Scientist: The target is a tetrapyrrole biosynthesis glutamyl-tRNA reductase dimerisation domain-containing protein from the TACK group: MLIIQCISVQQTLLKEIEESRTWIDREKEETTYKRDLQKRIELINWVLENMKNPDIQPCPLIESKMNEIIDKINQTDSILKADKLHSELRILDWILYQVCINEK

The starting nanobody, numbered sequentially, is: EVQLVESGGGLVQPGGSLRLSCAASGFSFRFSVIAWFRQAPGKEREGVSGINTRDGSTYYADSVKGRFTISSDNAKNTVYLQMNSLRPEDTAVYYCARAIYRSRGDLVESLYDYWGKGTLVTVSS

Colleague: All structures and binding outcomes here are computer predictions, not measurements.

Scientist: The first design changes binder arginine 102 to tyrosine and serine 103 to glycine, in CDR3. The arginine packs and hydrogen-bonds with target His86, near target Arg90, while the serine only grazes the target. Is this at least as good as the start?

Colleague: Yes, it is predicted to match it. Tyr102 still packs on His86, perhaps offsetting the lost hydrogen bond by removing a like charge beside Arg90. The start remains our template, the design we build on.

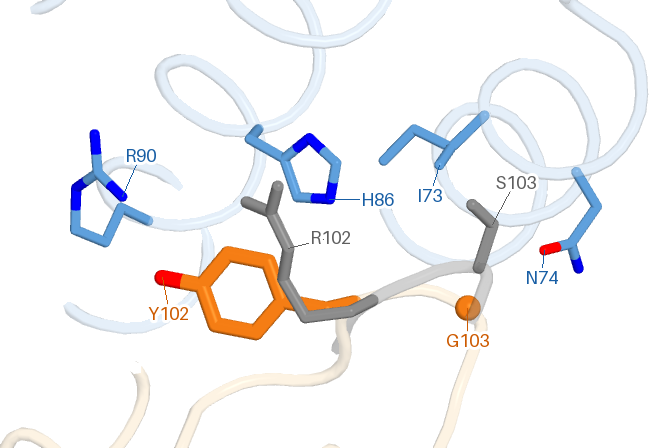
Arginine 102 to tyrosine and serine 103 to glycine near target His86 and Arg90, with old side chains gray, new ones orange and target residues blue. These views use one predicted model apiece and draw its polar contacts as dashes; the text follows the consensus of the predictions, so the two can differ.

Scientist: In CDR1, Ser28 hydrogen-bonds to target Asp93, and Phe31 packs on target Glu63, Met66, Ile70 and Leu96. Is serine 28 to valine with phenylalanine 31 to leucine a gain or a loss?

Colleague: A predicted loss, with no reliable pose. Valine lacks the hydroxyl and leucine covers less surface, so either could be responsible.

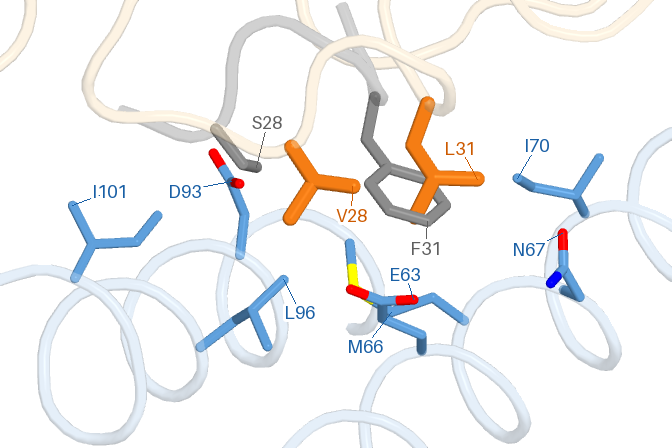
Serine 28 to valine and phenylalanine 31 to leucine near target Met66, Ile70 and Asp93.

Scientist: Take arginine 102 to alanine, at target His86, with aspartate 113 to glycine, where the aspartate brushes target Arg90. Up, down or flat?

Colleague: Far down in the prediction, and the placement is uncertain. Alanine may be too short to cover His86 as tyrosine does, though losing the aspartate could also matter.

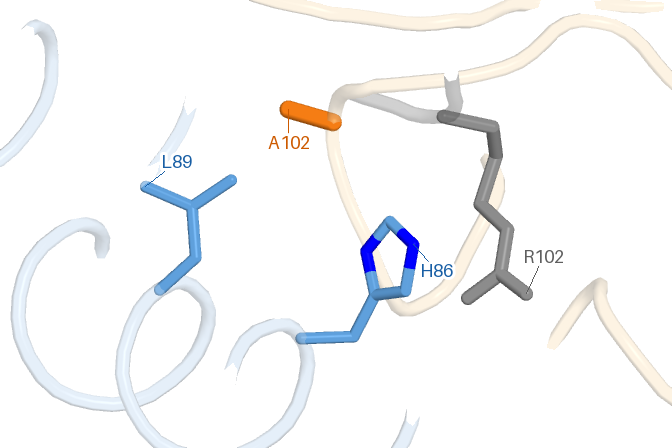
Arginine 102 to alanine, overlaid on the template's pose, near target His86 and Leu89.

Scientist: Suppose we introduce phenylalanine 31 to isoleucine and tyrosine 101 to methionine. Phe31 covers the target's Met66 patch, while Tyr101 packs on target Ile70 and hydrogen-bonds to Asn74 and, through its backbone, His86. What happens?

Colleague: Binding would probably weaken greatly, and no clear pose emerges. Losing two aromatic rings may leave too little hydrophobic packing.

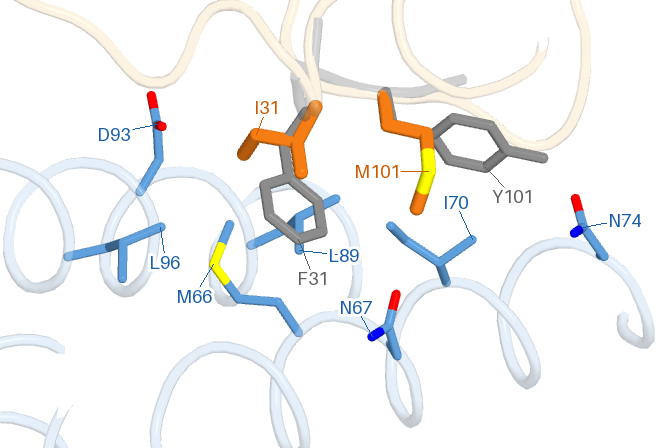
Phenylalanine 31 to isoleucine and tyrosine 101 to methionine, overlaid on the template's pose, near target Met66, Ile70 and Asn74.

Scientist: Next are phenylalanine 27 to isoleucine and phenylalanine 31 to glycine. Phe27 skims target Asp93 and Tyr97, and Phe31 lies on that same patch. Would dropping this design mean missing a better binder?

Colleague: No, predicted binding falls sharply, without a dependable pose. Glycine probably leaves the patch bare, although Phe27 may also support the loop.

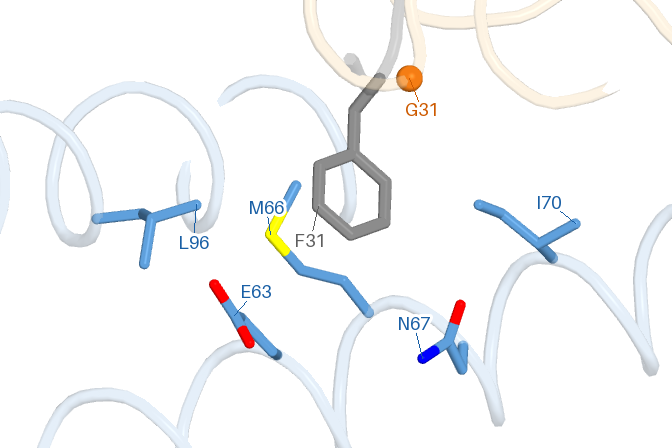
Phenylalanine 31 to glycine, overlaid on the template's pose, near target Met66, Ile70 and Leu96.

Scientist: Would serine 28 to proline, arginine 102 to tyrosine and serine 103 to aspartate be worth keeping? The old residues meet target Asp93, His86 and, faintly, the Ile73 area, respectively.

Colleague: Not especially, since predicted binding barely changes. Pro28 trades hydrogen bonds for packing on target Asp93, Leu96 and Ile101. Tyr102 stays on His86 and Asp103 touches Ile73, so gains and losses may cancel.

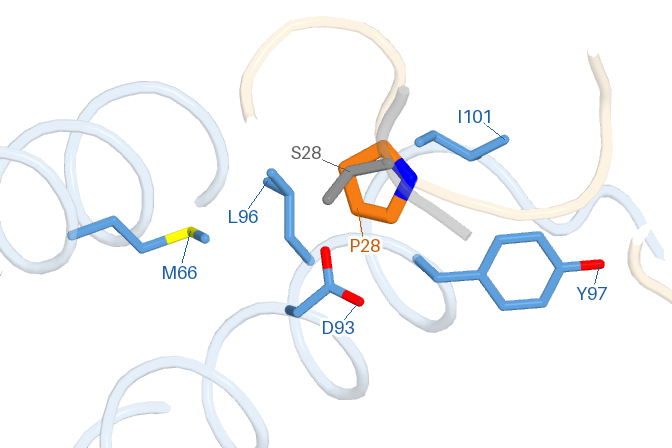
Serine 28 to proline near target Asp93, Leu96 and Ile101.

Scientist: Now serine 28 to proline comes with serine 103 to lysine, replacing the bonds to target Asp93 and the faint touch near Ile73. Does that equal the template?

Colleague: It is predicted to surpass it, and becomes the template. Pro28 packs as before. Lys103 lies along target Ile73 and Asn74 and hydrogen-bonds to the backbone of Asn74 and Thr76. A long, positive side chain plausibly suits this helix end, though the change isn't isolated.

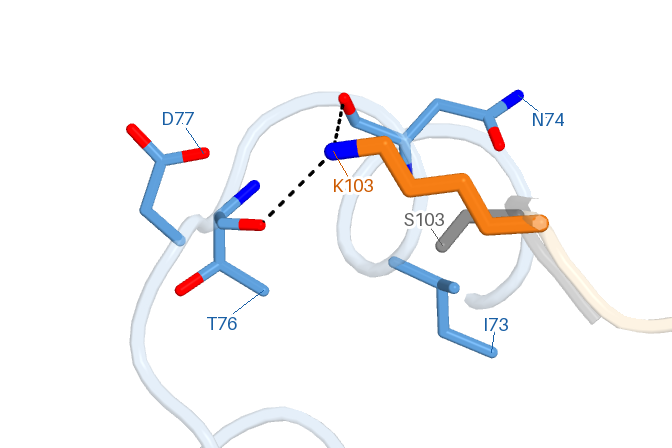
Serine 103 to lysine near target Ile73, Asn74 and Thr76.

Scientist: Consider threonine 53 to isoleucine and arginine 54 to phenylalanine in CDR2, plus isoleucine 100 to valine. Thr53 has no steady contact. Arg54 packs on target Ile70, hydrogen-bonds to Asn67 and pairs with Asp71. Ile100 packs on target Leu89, Arg90 and Asp93. Gain or loss?

Colleague: A predicted gain, so all three carry forward. Ile53 stays clear, Val100 keeps the same partners and Phe54 retains only Ile70. A ring may suit that hydrophobic residue, but the contacts don't readily explain the improvement.

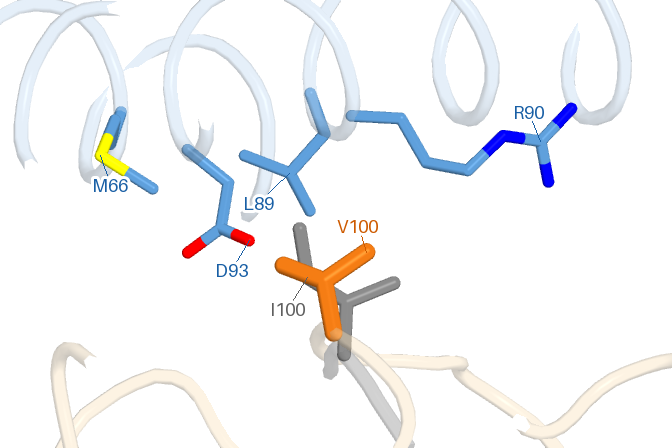
Isoleucine 100 to valine near target Leu89, Arg90 and Asp93.

Scientist: Pro28 rests on target Leu96 and Ile101, and Arg98 forms a salt bridge with target Asp93. After proline 28 to histidine and arginine 98 to glycine, is binding up, down or flat?

Colleague: Steeply down, by prediction, with no trustworthy pose. Glycine cannot make the salt bridge, and histidine may fit proline's hydrophobic spot poorly.

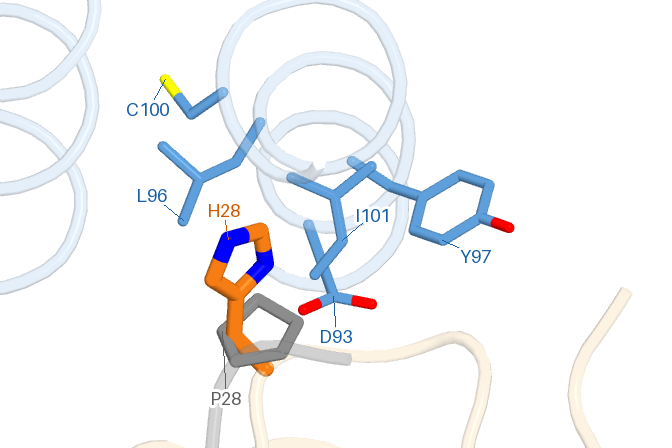
Proline 28 to histidine near target Asp93, Leu96 and Ile101.

Scientist: Suppose we make proline 28 to phenylalanine, arginine 30 to histidine and phenylalanine 31 to leucine. Pro28 touches target Leu96 and Ile101, Arg30 now hydrogen-bonds to target Asn67, and Phe31 spans the Met66 patch. What follows?

Colleague: Binding would probably weaken. Phe28 packs on target Glu63 and Leu96, and His30 bonds to Glu63, but Leu31 keeps only Met66. That reduced coverage may be the cost.

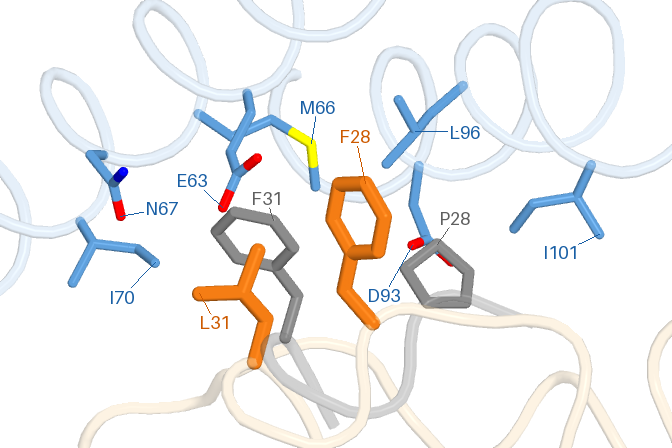
Proline 28 to phenylalanine and phenylalanine 31 to leucine near target Glu63, Met66 and Leu96.

Scientist: What about phenylalanine 31 to lysine with tyrosine 101 to tryptophan? Both old rings touch target Ile70, and Tyr101 also packs on Ile73 and Leu89 and bonds to Asn74. Would skipping this forfeit a better binder?

Colleague: No, expected binding drops heavily and the pose is unresolved. Lysine brings charge to a largely hydrophobic patch, and tryptophan may be too bulky.

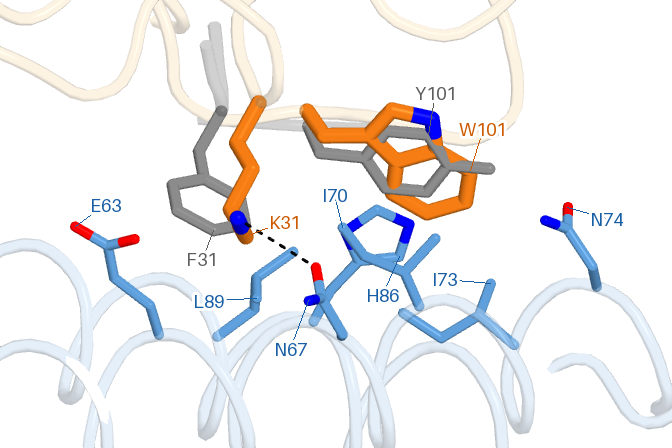
Phenylalanine 31 to lysine and tyrosine 101 to tryptophan near target Ile70, Asn74 and Leu89.

Scientist: Are phenylalanine 31 to tyrosine, phenylalanine 54 to arginine and lysine 103 to aspartate worth adopting? Both phenylalanines touch target Ile70, and the lysine bonds to the backbone of target Thr76.

Colleague: No, predicted binding declines greatly. Tyr31 keeps most of the packing and bonds to target Glu63, while Arg54 bonds to Asn67. Asp103 touches Ile73 but loses the backbone bond. The cost may lie at 54 or 103.

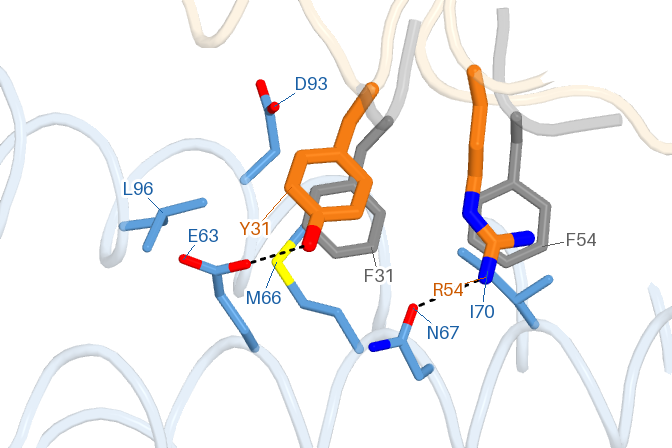
Phenylalanine 31 to tyrosine and phenylalanine 54 to arginine near target Glu63, Asn67 and Ile70.

Scientist: Does phenylalanine 31 to histidine with arginine 98 to histidine reach the template's level? These replace the ring spanning target Met66 to Leu96 and the salt bridge to Asp93.

Colleague: No, it is predicted to fall short. His31 bonds to target Asn67 but loses Leu96, and His98 bonds to Asp93 and Tyr97. Those hydrogen bonds may not repay the lost packing and charge pairing.

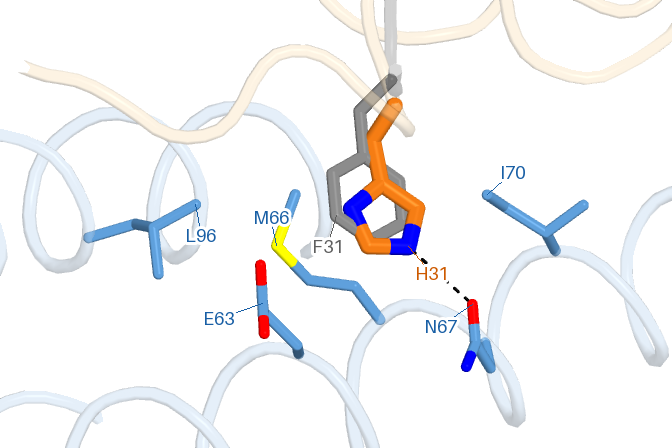
Phenylalanine 31 to histidine near target Met66, Asn67 and Leu96.

Scientist: Tyr101 reaches target Ile70, Ile73, Asn74 and Leu89, and Arg102 lies on target His86. Is tyrosine 101 to threonine with arginine 102 to serine a gain or a loss?

Colleague: A large predicted loss. Thr101 retains only Ile70, and Ser102 hardly reaches His86. Both seem too short.

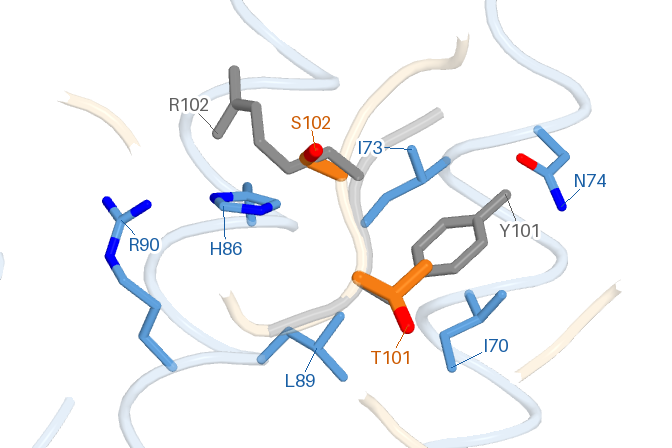
Tyrosine 101 to threonine and arginine 102 to serine near target Ile70, Asn74 and His86.

Scientist: Take phenylalanine 54 to leucine, valine 100 to tyrosine and arginine 102 to phenylalanine. The old residues pack on target Ile70, the Leu89 to Asp93 stretch and His86, respectively. Which way does binding go?

Colleague: Far down, as modelled. Leu54 keeps Ile70. Tyr100 gains His86 and a bond to target Arg90 but leaves Asp93, while Phe102 scarcely meets His86. Binder Lys103 loses its backbone bond, so the added bulk may displace the loop.

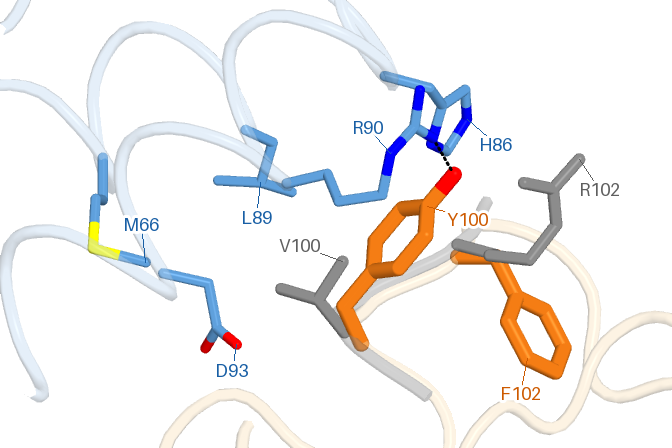
Valine 100 to tyrosine and arginine 102 to phenylalanine near target His86, Arg90 and Asp93.

Scientist: Suppose we introduce phenylalanine 31 to tyrosine, on the target's Met66 patch, and valine 108 to threonine, where there is no steady contact. What happens?

Colleague: Binding would likely improve, making this the template. Tyr31 packs on target Met66, Ile70 and Leu96 and hydrogen-bonds to Asn67, while binder Arg30 regains a salt bridge with target Glu63. A ring with a polar tip plausibly suits this patch. Thr108 makes no steady contact but could help indirectly.

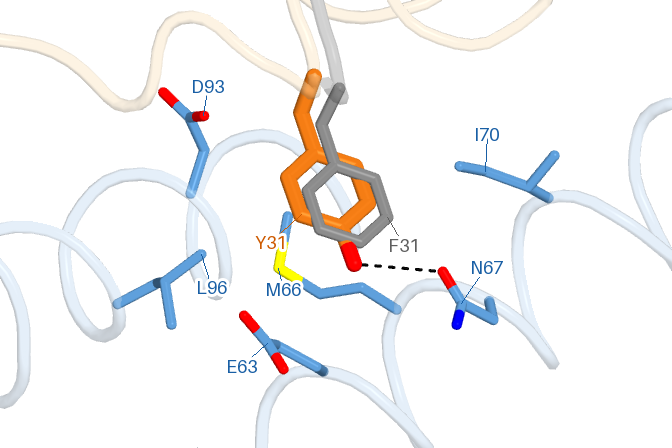
Phenylalanine 31 to tyrosine near target Met66, Asn67, Ile70 and Leu96.

Scientist: Phe54 now packs on target Asn67 and Ile70, and Lys103 bonds to the backbone of target Asn74. Would omitting phenylalanine 54 to arginine with lysine 103 to threonine mean missing an improvement?

Colleague: No, predicted binding is much weaker. Arg54 keeps only Ile70, and Thr103 packs on Ile73 and Asn74 without the backbone bond. This again suggests that Phe54, Lys103 or both matter.

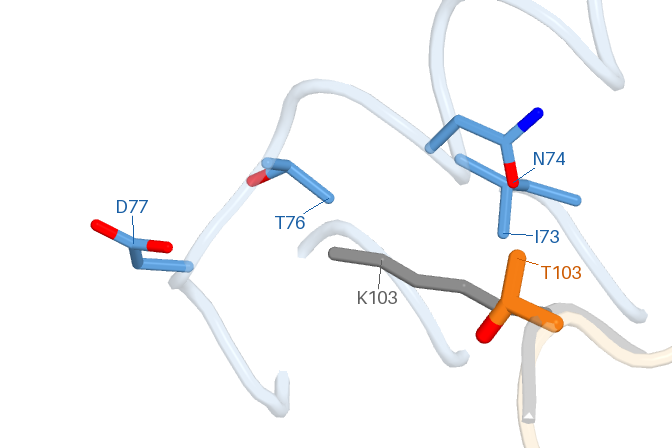
Lysine 103 to threonine near target Ile73, Asn74 and Thr76.

Scientist: Would tyrosine 101 to leucine with lysine 103 to tyrosine be worth keeping? Both old residues hydrogen-bond to target Asn74, and Tyr101 packs on Ile70 and Leu89.

Colleague: No, expected binding falls a long way. Leu101 keeps Ile70 but loses Leu89, and Tyr103 packs on target Ile73 and Ala82. Both bond to His86 through their backbones, but neither holds Asn74, which may explain the decline.

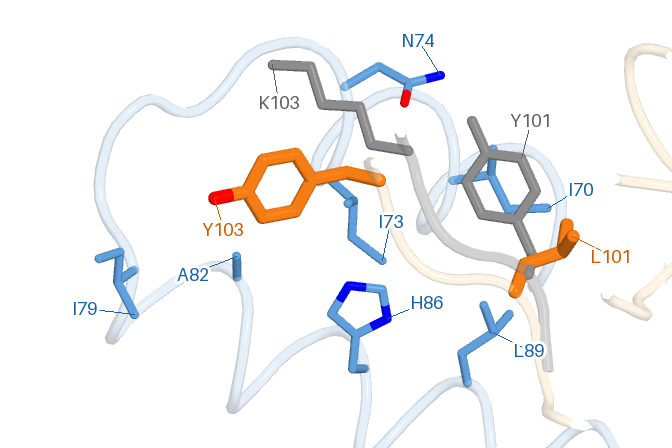
Tyrosine 101 to leucine and lysine 103 to tyrosine near target Ile70, Asn74 and Ala82.

Scientist: Does tyrosine 31 to glycine with phenylalanine 54 to tyrosine match the template? Both old rings contact target Asn67 and Ile70, and Tyr31 also covers Met66 and Leu96.

Colleague: No, it falls far short in the prediction. Tyr54 packs on target Ile70 and Asn74 and bonds to Asp71, but Gly31 barely reaches Ile70. The pose shifts and binder Pro28 loses much of its packing, plausibly because the neighboring anchor at 31 is gone.

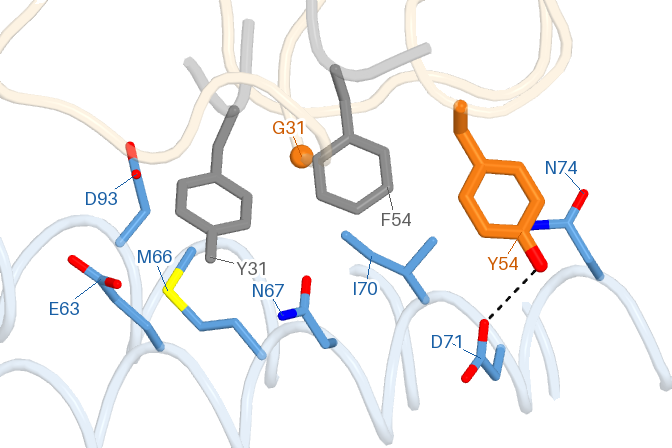
Tyrosine 31 to glycine and phenylalanine 54 to tyrosine near target Met66, Ile70 and Asp71.

Scientist: Which design is best overall?

Colleague: The one carrying Pro28, Tyr31, Ile53, Phe54, Val100, Lys103 and Thr108. It has a confidently modelled interface and is predicted to bind far better than the start: EVQLVESGGGLVQPGGSLRLSCAASGFPFRYSVIAWFRQAPGKEREGVSGINIFDGSTYYADSVKGRFTISSDNAKNTVYLQMNSLRPEDTAVYYCARAVYRKRGDLTESLYDYWGKGTLVTVSS

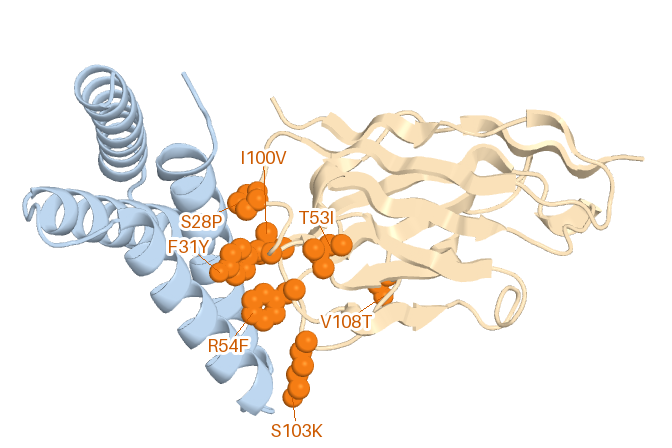
The final complex, with the target pale blue, the binder pale orange and side chains that differ from the start as orange spheres.

Scientist: What does this target want from a binder?

Colleague: The predictions favor aromatic rings on its hydrophobic helical face, with polar bonds at the edges. Binder Tyr31 covers target Met66, Ile70 and Leu96 and bonds to Asn67. Binder Tyr101 covers Ile70 and Leu89 and bonds to Asn74, with Phe54 also on Ile70.

They favor compact side chains at binder 28 and 100, here proline and valine, and arginine or tyrosine at 102 against target His86. Binder Arg30 and Arg98 pair with target Glu63 and Asp93, and Lys103 reaches the backbone at the helix end.

They disfavor small, aliphatic or charged residues at 31, replacing Tyr101 or Arg98, shortening 102 and crowding 100. Since the changes come in groups, each individual preference remains an inference.